User: The target is a lipoprotein SmpA/OmlA domain-containing protein from Thalassospira: MPPHVKAIIAPLLAILLISCDDGTGYYREKINELVPIGTTEQVTLEEVTGIGWIYTYDPLDNSYLVYDPKQNENTFVRVGIKIYLDDQRKVKNINIRSFANFM

The starting antibody Fv, numbered sequentially along its heavy (H:) and light (L:) chains, is: VH: QVKLQQSGAEFVKAGASVKLSCKTSGYFLLIHYNHWVKQSPGQGLEWIGEIDPSNDKINYNQKFKGKATLTVDKSSSTAYMHLNSLTSEDSAVYYCTSDYDDNQSWGQGTTVTVSS VL: DIELTQSPLSLPVSLGDQASISCTSSQSALGFDGITNLHWYLQKPGQSPKLLIYTVSNRASGVPDRFSGSGSGTDFTLKISRVEAADLGIYFCSQRLNSLVTFGGGTKLEIK

Folding the sequences together gives this model.
């Protein structure tokens, strides 16, 4: 980066990094690549654990909450992935959600 | 939404131990911290500590290290706090808290009364 | 550890007044993520504390817009534009930095 561009862009780049990097984009792209709609439950769990992510099953809505445990514990928000299954236990919908620590 | 149901009041003698529980009426404790907070009569709120169920890490307020032990049973979605070697200074209302989406839930509090 | 000092300790008001409560931290609570985890709670008589304001200035769900938070660095303020009877109770600020949480000492909002 040219020196004068660094002086002008440094505040803008900091603003862009803060406003553009809520973390959900990375997780949305990654999970859609790993477990497209129609992926079986078994393959889904193998793919997410294969990259070091953890999961828990929610029987109330037939979904998995998937989480990357390497996320920084001191950030205000953490990103979770809800993977919904159909009655044949294949991925039918995926929601990316931010979870705040309000304490 | 998420509700936290705490165990009932404890009336115990000095030197005893108690184990308080906090059951979530939610679906999981995977990524939401569970916190415990003490409120003594005439004193404010004191954060005791937290457990992160995603990695089982526990952070304590230094004041409560050795006094409190935090645990979570993920299969029952229940958080626990064990308080040992109770004294009259431990008489207080103890709250558990946890977050859910854009909200924060507090249990109703458990009163611990320590008699000499 | 960050100490939070609230003032005043007691704030008598008439209904309809504006109220202002101060919380001062012993050092910056700005997190690595660029967020200051400075929060405000109201504890009404006989109830558990309830989150009002998170991250300095954001209202929690269901909190009326007569509540506002502001501040930067080490000095933070909670304002209530028109006090109602339901606003009476004890207000606490809190902060989180480096996996440690502390509370201010509280400010009692009460009728004059």

Reply: All structures and binding outcomes here are computed, with no measurements behind them.

User: Gain, loss or no change from H:Leu30→Gln + H:Asp52→Glu? H:Leu30 lies against target Ile54, Tyr55, Thr56 and Leu65, and H:Asp52 salt-bridges target Arg78.

Reply: A predicted loss, so the start remains the reference. H:Gln30 keeps only Thr56, while H:Glu52 holds the bridge but approaches target Glu73. Lost hydrophobic contact and charge repulsion may both contribute.

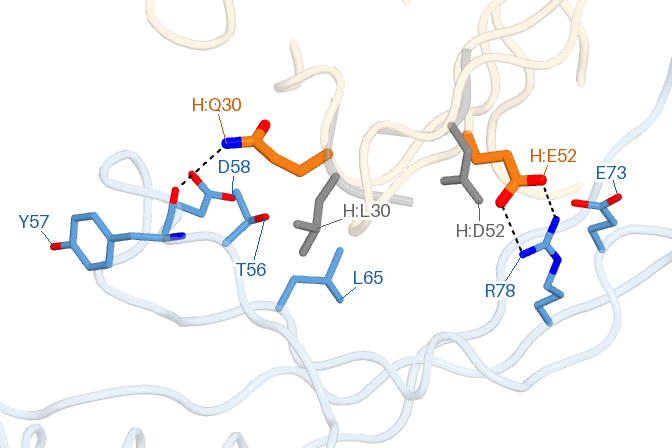
H:Leu30→Gln + H:Asp52→Glu near target Thr56, Leu65, Glu73 and Arg78, with old side chains gray, new ones orange and the target blue. The close-ups each come from a single predicted structure, whose polar contacts are dashed; the text counts only contacts that most of the models share.

User: Would H:Phe28→Asp + H:Tyr33→Asp improve the binder? In CDR-H1, H:Phe28 has no steady contact, while H:Tyr33 hydrogen-bonds to target Glu73's backbone and touches Arg78 and Asn101.

Reply: Probably not; it looks far worse. No reliable pose emerges, so the cause is unclear, though the loop may tolerate two new charges poorly.

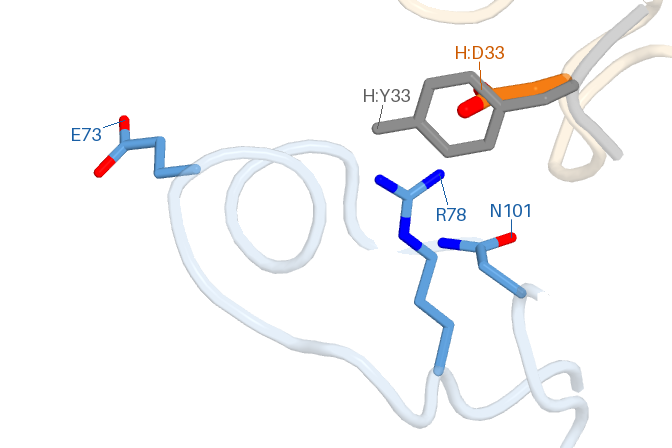
H:Tyr33→Asp with target Glu73, Arg78 and Asn101.

User: Is binding gained or reduced with H:Tyr33→Pro + L:Gly31→Asn? That tyrosine still touches target Glu73, Arg78 and Asn101; the CDR-L1 glycine has no steady partner.

Reply: Gained, in the prediction, and this becomes the reference. H:Pro33 keeps only Arg78, but L:Asn31 hydrogen-bonds to the target backbone at Asn74, as H:Asn55 now does at Pro69 and H:Asp99 at Met103. These bonds may outweigh the lost tyrosine contacts.

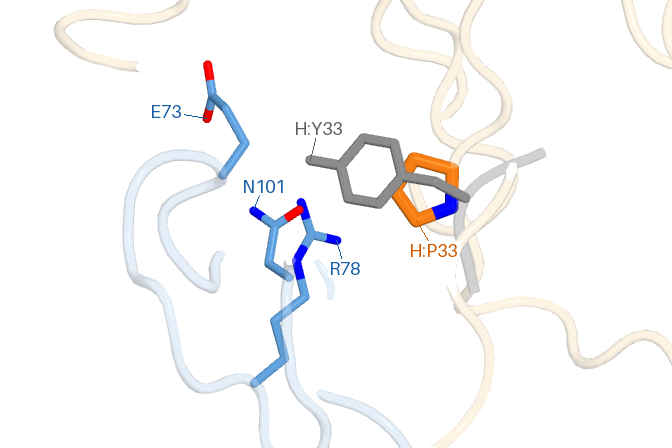
H:Tyr33→Pro with target Glu73, Arg78 and Asn101.

User: Is H:Asp102→Gly predicted to strengthen binding? This CDR-H3 aspartate only grazes target Phe102.

Reply: No, it appears comparable, and the reference stays. Glycine also just grazes Phe102. H:Asp101 loses a salt bridge to target Arg97, perhaps offset by added CDR-H1 contacts.

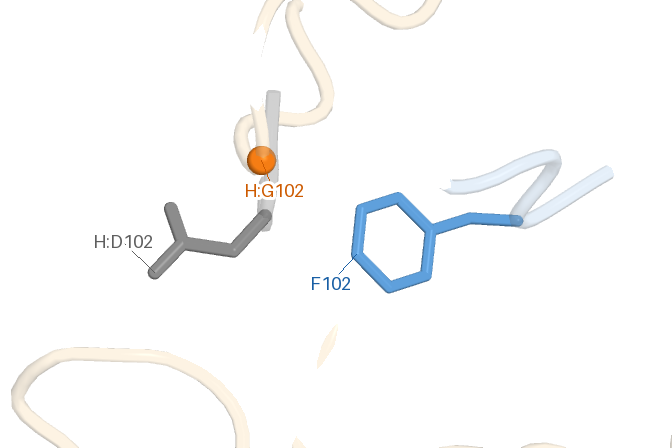
H:Asp102→Gly beside target Phe102.

User: Quick question: does H:Phe28→Tyr + L:Asn37→Arg improve binding? H:Phe28 lacks a steady partner, and L:Asn37 brushes target Asn74 and Phe76.

Reply: No, predicted binding is far worse. H:Tyr28 finds no partner, and L:Arg37 merely brushes target Phe76 and Asn101. The pose shifts, perhaps to accommodate the long arginine, and H:Lys57 and H:Asn59 lose their bonds to target Glu73.

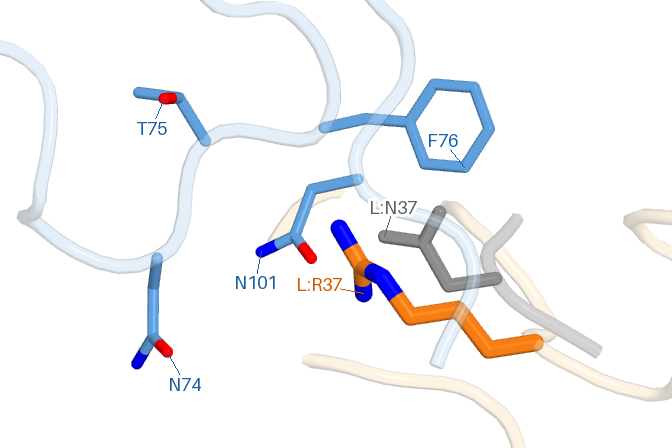
L:Asn37→Arg with target Asn74, Phe76 and Asn101.

User: Gain, loss or no change from L:Ile35→Val + L:Asn98→Gly? The isoleucine rests against target Phe76; the asparagine skims Asn74.

Reply: A large predicted loss. Both contacts persist, but L:Arg96 and L:Ser99 lose hydrogen bonds to target Glu73. Glycine may loosen CDR-L3, though valine's share is unknown.

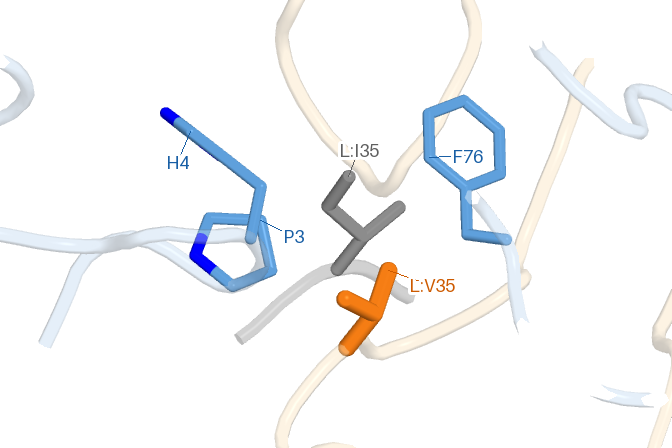
L:Ile35→Val with target Pro3, His4 and Phe76.

User: Would H:Asn55→Met + L:Asn31→Tyr make the binder better? These asparagines hydrogen-bond to the target backbone at Pro69 and Asn74, respectively.

Reply: Probably not; it looks worse. H:Met55 leans on target Arg78, and L:Tyr31 hardly reaches Asn72 and Thr75. Both backbone bonds vanish, suggesting that small amides suit this target loop better than bulky groups.

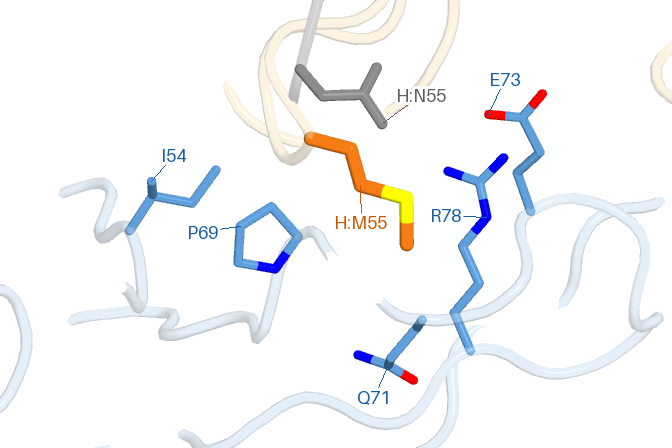
H:Asn55→Met with target Pro69, Glu73 and Arg78.

User: Is binding gained or reduced with H:Leu29→Phe? This CDR-H1 leucine makes no lasting target contact.

Reply: Gained, as modelled, giving a new reference. The phenylalanine makes none either, so it probably acts by repositioning its neighbors. H:Phe28 now meets target Leu65, H:His32 hydrogen-bonds to Arg78, and H:Asp101 touches Phe99, although H:Asp52 loses its Arg78 bridge.

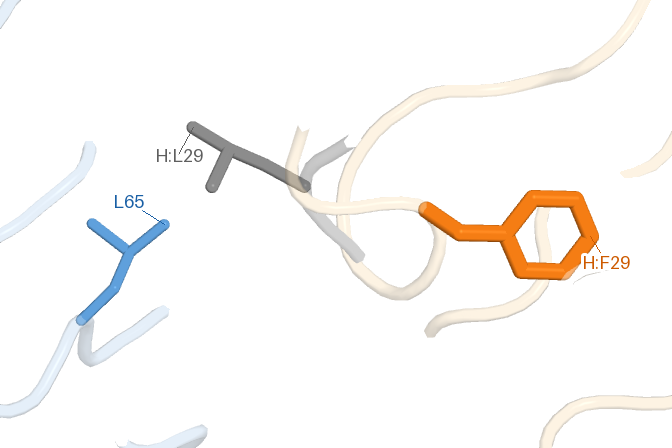
H:Leu29→Phe with target Leu65.

User: Is H:Leu30→Gly + H:Asp101→Leu + H:Asn103→Ser predicted to bind more strongly? H:Leu30 touches target Ile54, H:Asp101 touches Phe99 and pairs backbones with Ala100, and H:Asn103 grazes Phe102.

Reply: No, it appears weaker. H:Gly30 scarcely reaches Ile54, H:Leu101 meets target Arg97 and Phe99 without the backbone bond, and H:Ser103 still grazes Phe102. The lost leucine packing or the lost bond could explain it.

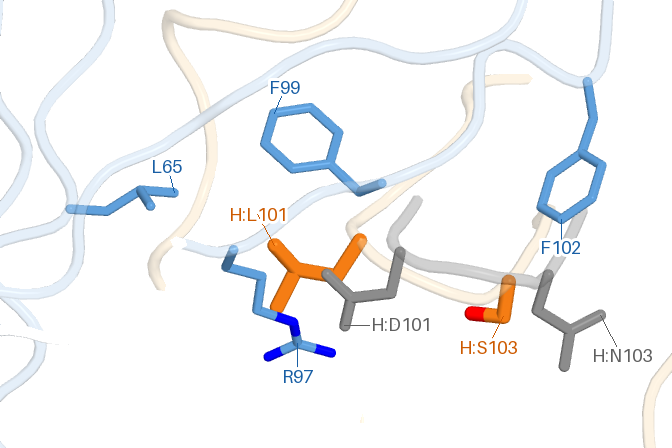
H:Asp101→Leu + H:Asn103→Ser with target Arg97, Phe99 and Phe102.

User: Does H:His32→Phe + H:Asn59→His + L:Ser99→Leu improve binding? H:His32 hydrogen-bonds to target Arg78 and touches Phe99. H:Asn59 bonds to Glu73, and L:Ser99 to Glu73 and Asn74.

Reply: No, predicted binding stays about the same, so the reference stands. H:Phe32 keeps Phe99, H:His59 keeps the Glu73 bond, and L:Leu99 swaps hydrogen bonds for packing. New H:Tyr27 contacts with target Thr56 and Pro59 may offset the lost bonds.

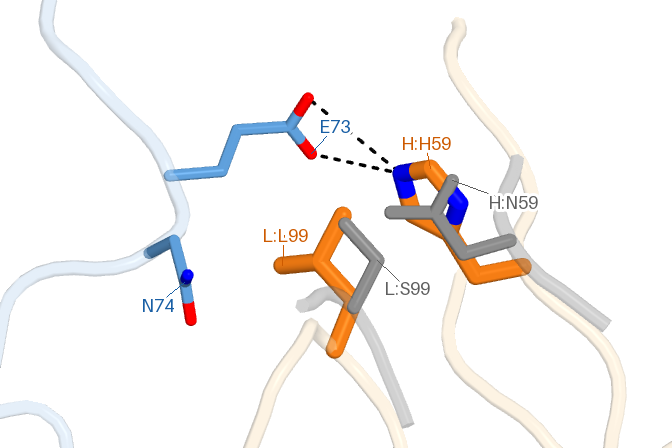
L:Ser99→Leu + H:Asn59→His with target Glu73 and Asn74.

User: Gain, loss or no change from H:Ser54→Pro + L:Asn31→Asp? The CDR-H2 serine sits against target Tyr67 and Pro69; the asparagine bonds to Asn74's backbone.

Reply: A large predicted loss, with a shifted pose. Proline keeps both contacts, but L:Asp31 has no steady partner. Aspartate lacks asparagine's side-chain hydrogen-bond donor, which may matter, though proline could also distort its loop.

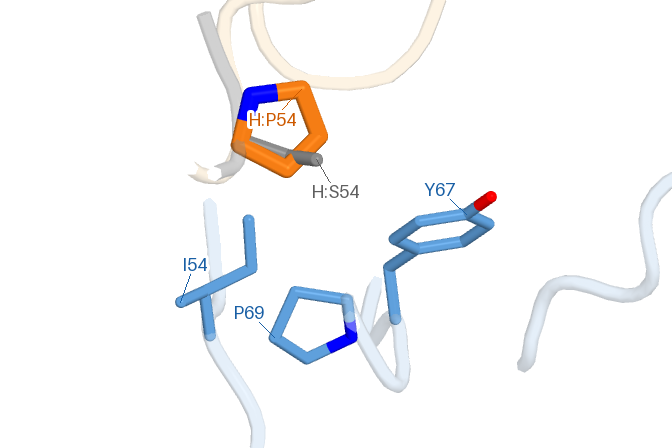
H:Ser54→Pro with target Ile54, Tyr67 and Pro69.

User: Would H:Ile31→Arg + H:Asn59→Asp + H:Thr97→Ser help? H:Ile31 nestles among target Leu65, Tyr67 and Phe99, its backbone bonded to Arg78. H:Asn59 bonds to Glu73, and H:Thr97 touches Met103.

Reply: Probably not; it looks far worse, with no dependable pose. Plausibly, arginine suits that hydrophobic patch poorly and aspartate repels Glu73, but the edits cannot be separated.

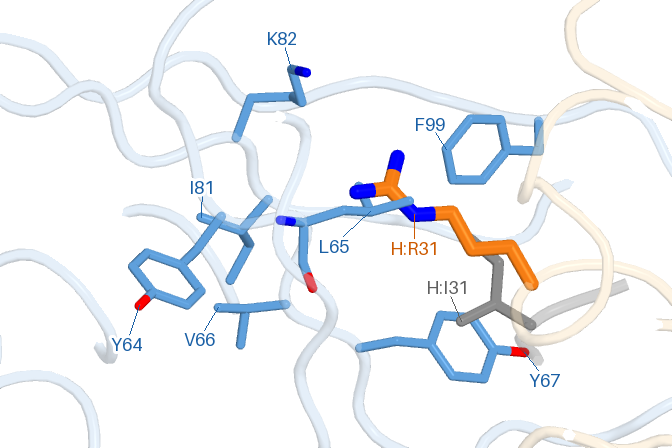
H:Ile31→Arg laid onto the reference pose, with target Leu65, Tyr67 and Phe99.

User: Is binding gained or reduced with H:Asp101→Gly + L:Asn37→Ser + L:Ser99→Gln? H:Asp101 contacts target Phe99 and Ala100, L:Asn37 brushes Asn74 and Phe76, and L:Ser99 bonds to Glu73 and Asn74.

Reply: Reduced, in the prediction. H:Gly101 keeps the Ala100 bond but loses Phe99, and L:Ser37 brushes only Phe76. L:Gln99 still bonds to both partners, yet H:Asn59 and L:Arg96 lose their bonds to Glu73. Either set of losses may be responsible.

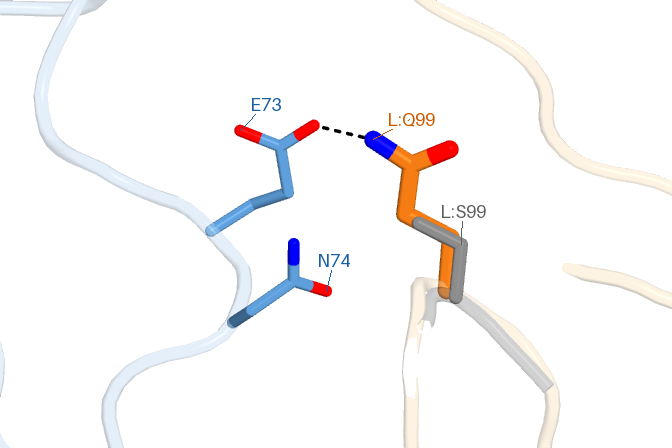
L:Ser99→Gln with target Glu73 and Asn74.

User: Is H:Leu30→Ile + H:Tyr100→Asp + H:Asn103→Gly predicted to bind more strongly? H:Leu30 touches target Ile54, H:Tyr100 has no steady contact, and H:Asn103 grazes Phe102.

Reply: Yes, it appears stronger and becomes the reference. H:Ile30 covers target Ile54 and Thr56. The other two edits add no direct contact but may reshape CDR-H3, since H:Asp102 now salt-bridges target Arg97 and H:Asp101's backbone bond moves there from Ala100.

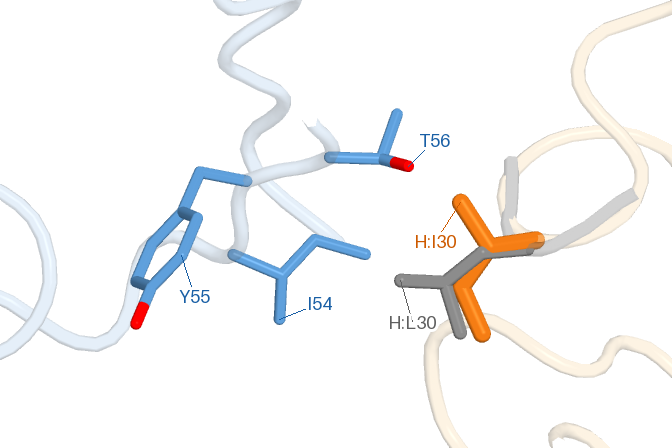
H:Leu30→Ile with target Ile54, Tyr55 and Thr56.

User: Does H:Ile30→Thr + H:Asp99→Thr improve binding? H:Ile30 covers target Ile54 and Thr56. H:Asp99 touches Asn101 and Phe102 and hydrogen-bonds to the backbone of Phe102 and Met103.

Reply: No, it is predicted to bind worse. H:Thr30 bonds to Thr56 but loses Ile54, while H:Thr99 bonds to target Ala100's backbone instead. These bonds probably cannot replace the hydrophobic contact and the hold on the target's tail.

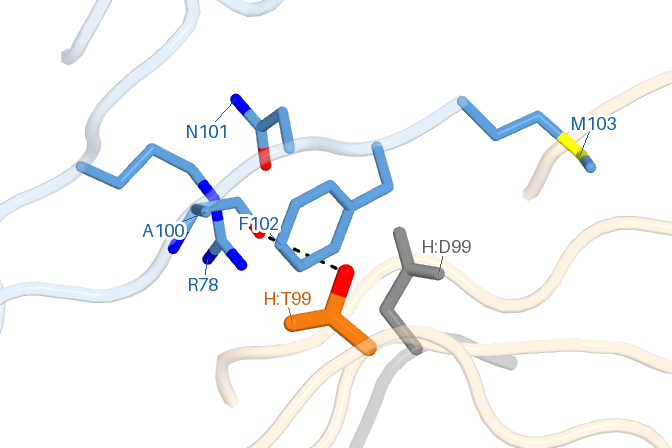
H:Asp99→Thr with target Ala100, Asn101, Phe102 and Met103.

User: Gain, loss or no change from L:Phe32→Leu? This CDR-L1 ring lies against target Asn72, Asn74 and Thr75.

Reply: No predicted change, so the reference stays. Leucine makes no steady contact, but L:Asn31 and L:Asp33 now lean on Asn74 and Thr75, possibly compensating.

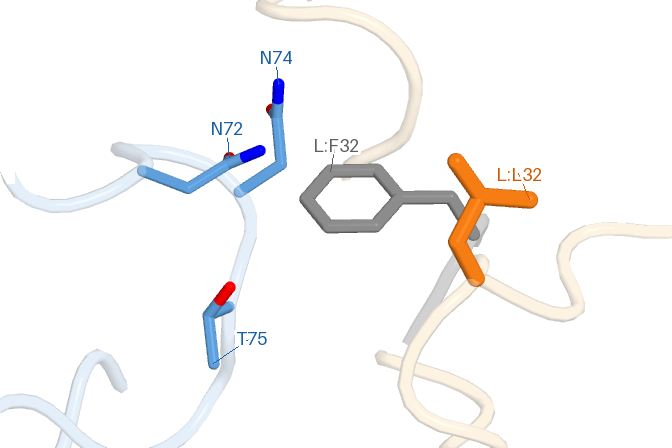
L:Phe32→Leu with target Asn72, Asn74 and Thr75.

User: Which design is best overall?

Reply: The one carrying H:Leu29→Phe + H:Leu30→Ile + H:Tyr33→Pro + H:Tyr100→Asp + H:Asn103→Gly + L:Gly31→Asn. It has a confidently modelled interface and is predicted to bind far better than the start: VH: QVKLQQSGAEFVKAGASVKLSCKTSGYFFIIHPNHWVKQSPGQGLEWIGEIDPSNDKINYNQKFKGKATLTVDKSSSTAYMHLNSLTSEDSAVYYCTSDDDDGQSWGQGTTVTVSS VL: DIELTQSPLSLPVSLGDQASISCTSSQSALNFDGITNLHWYLQKPGQSPKLLIYTVSNRASGVPDRFSGSGSGTDFTLKISRVEAADLGIYFCSQRLNSLVTFGGGTKLEIK

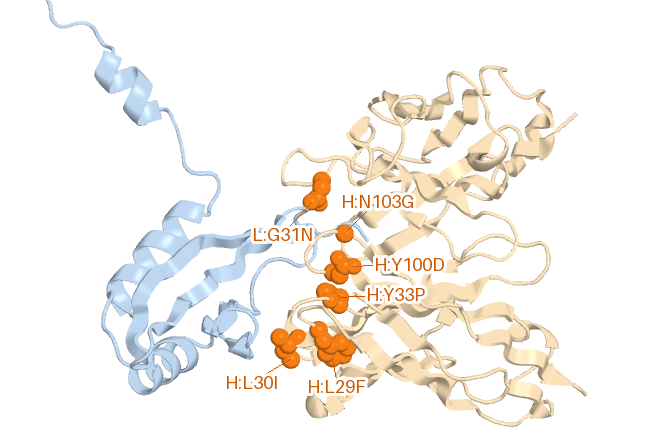
The final complex, target pale blue and binder pale orange, with side chains changed from the start as orange spheres.

User: What does this target want from a binder?

Reply: The predictions favor hydrophobic side chains at H:28, H:30 and H:31 against the target strands bearing Ile54, Leu65, Tyr67 and Phe99, with phenylalanine at H:29 as indirect support.

Along the target loop from Pro69 to Asn74, they favor hydrogen-bond donors at H:55, H:59 and L:31, with H:Lys57 pairing with Glu73. Target Phe76 rests against L:Ile35 and L:Tyr54. At the target's tail, H:Asp99 holds the backbone, L:Leu51 and L:Tyr54 meet Phe102, and H:Trp106 and L:Val101 meet Met103. Nearby, H:Asp102 pairs with target Arg97.

They argue against polar residues or glycine at H:30, arginine at H:31 or L:37, replacing L:Asn31, glycine at L:98, and added negative charge near target Glu73. These warnings come from combined edits, so each remains an inference.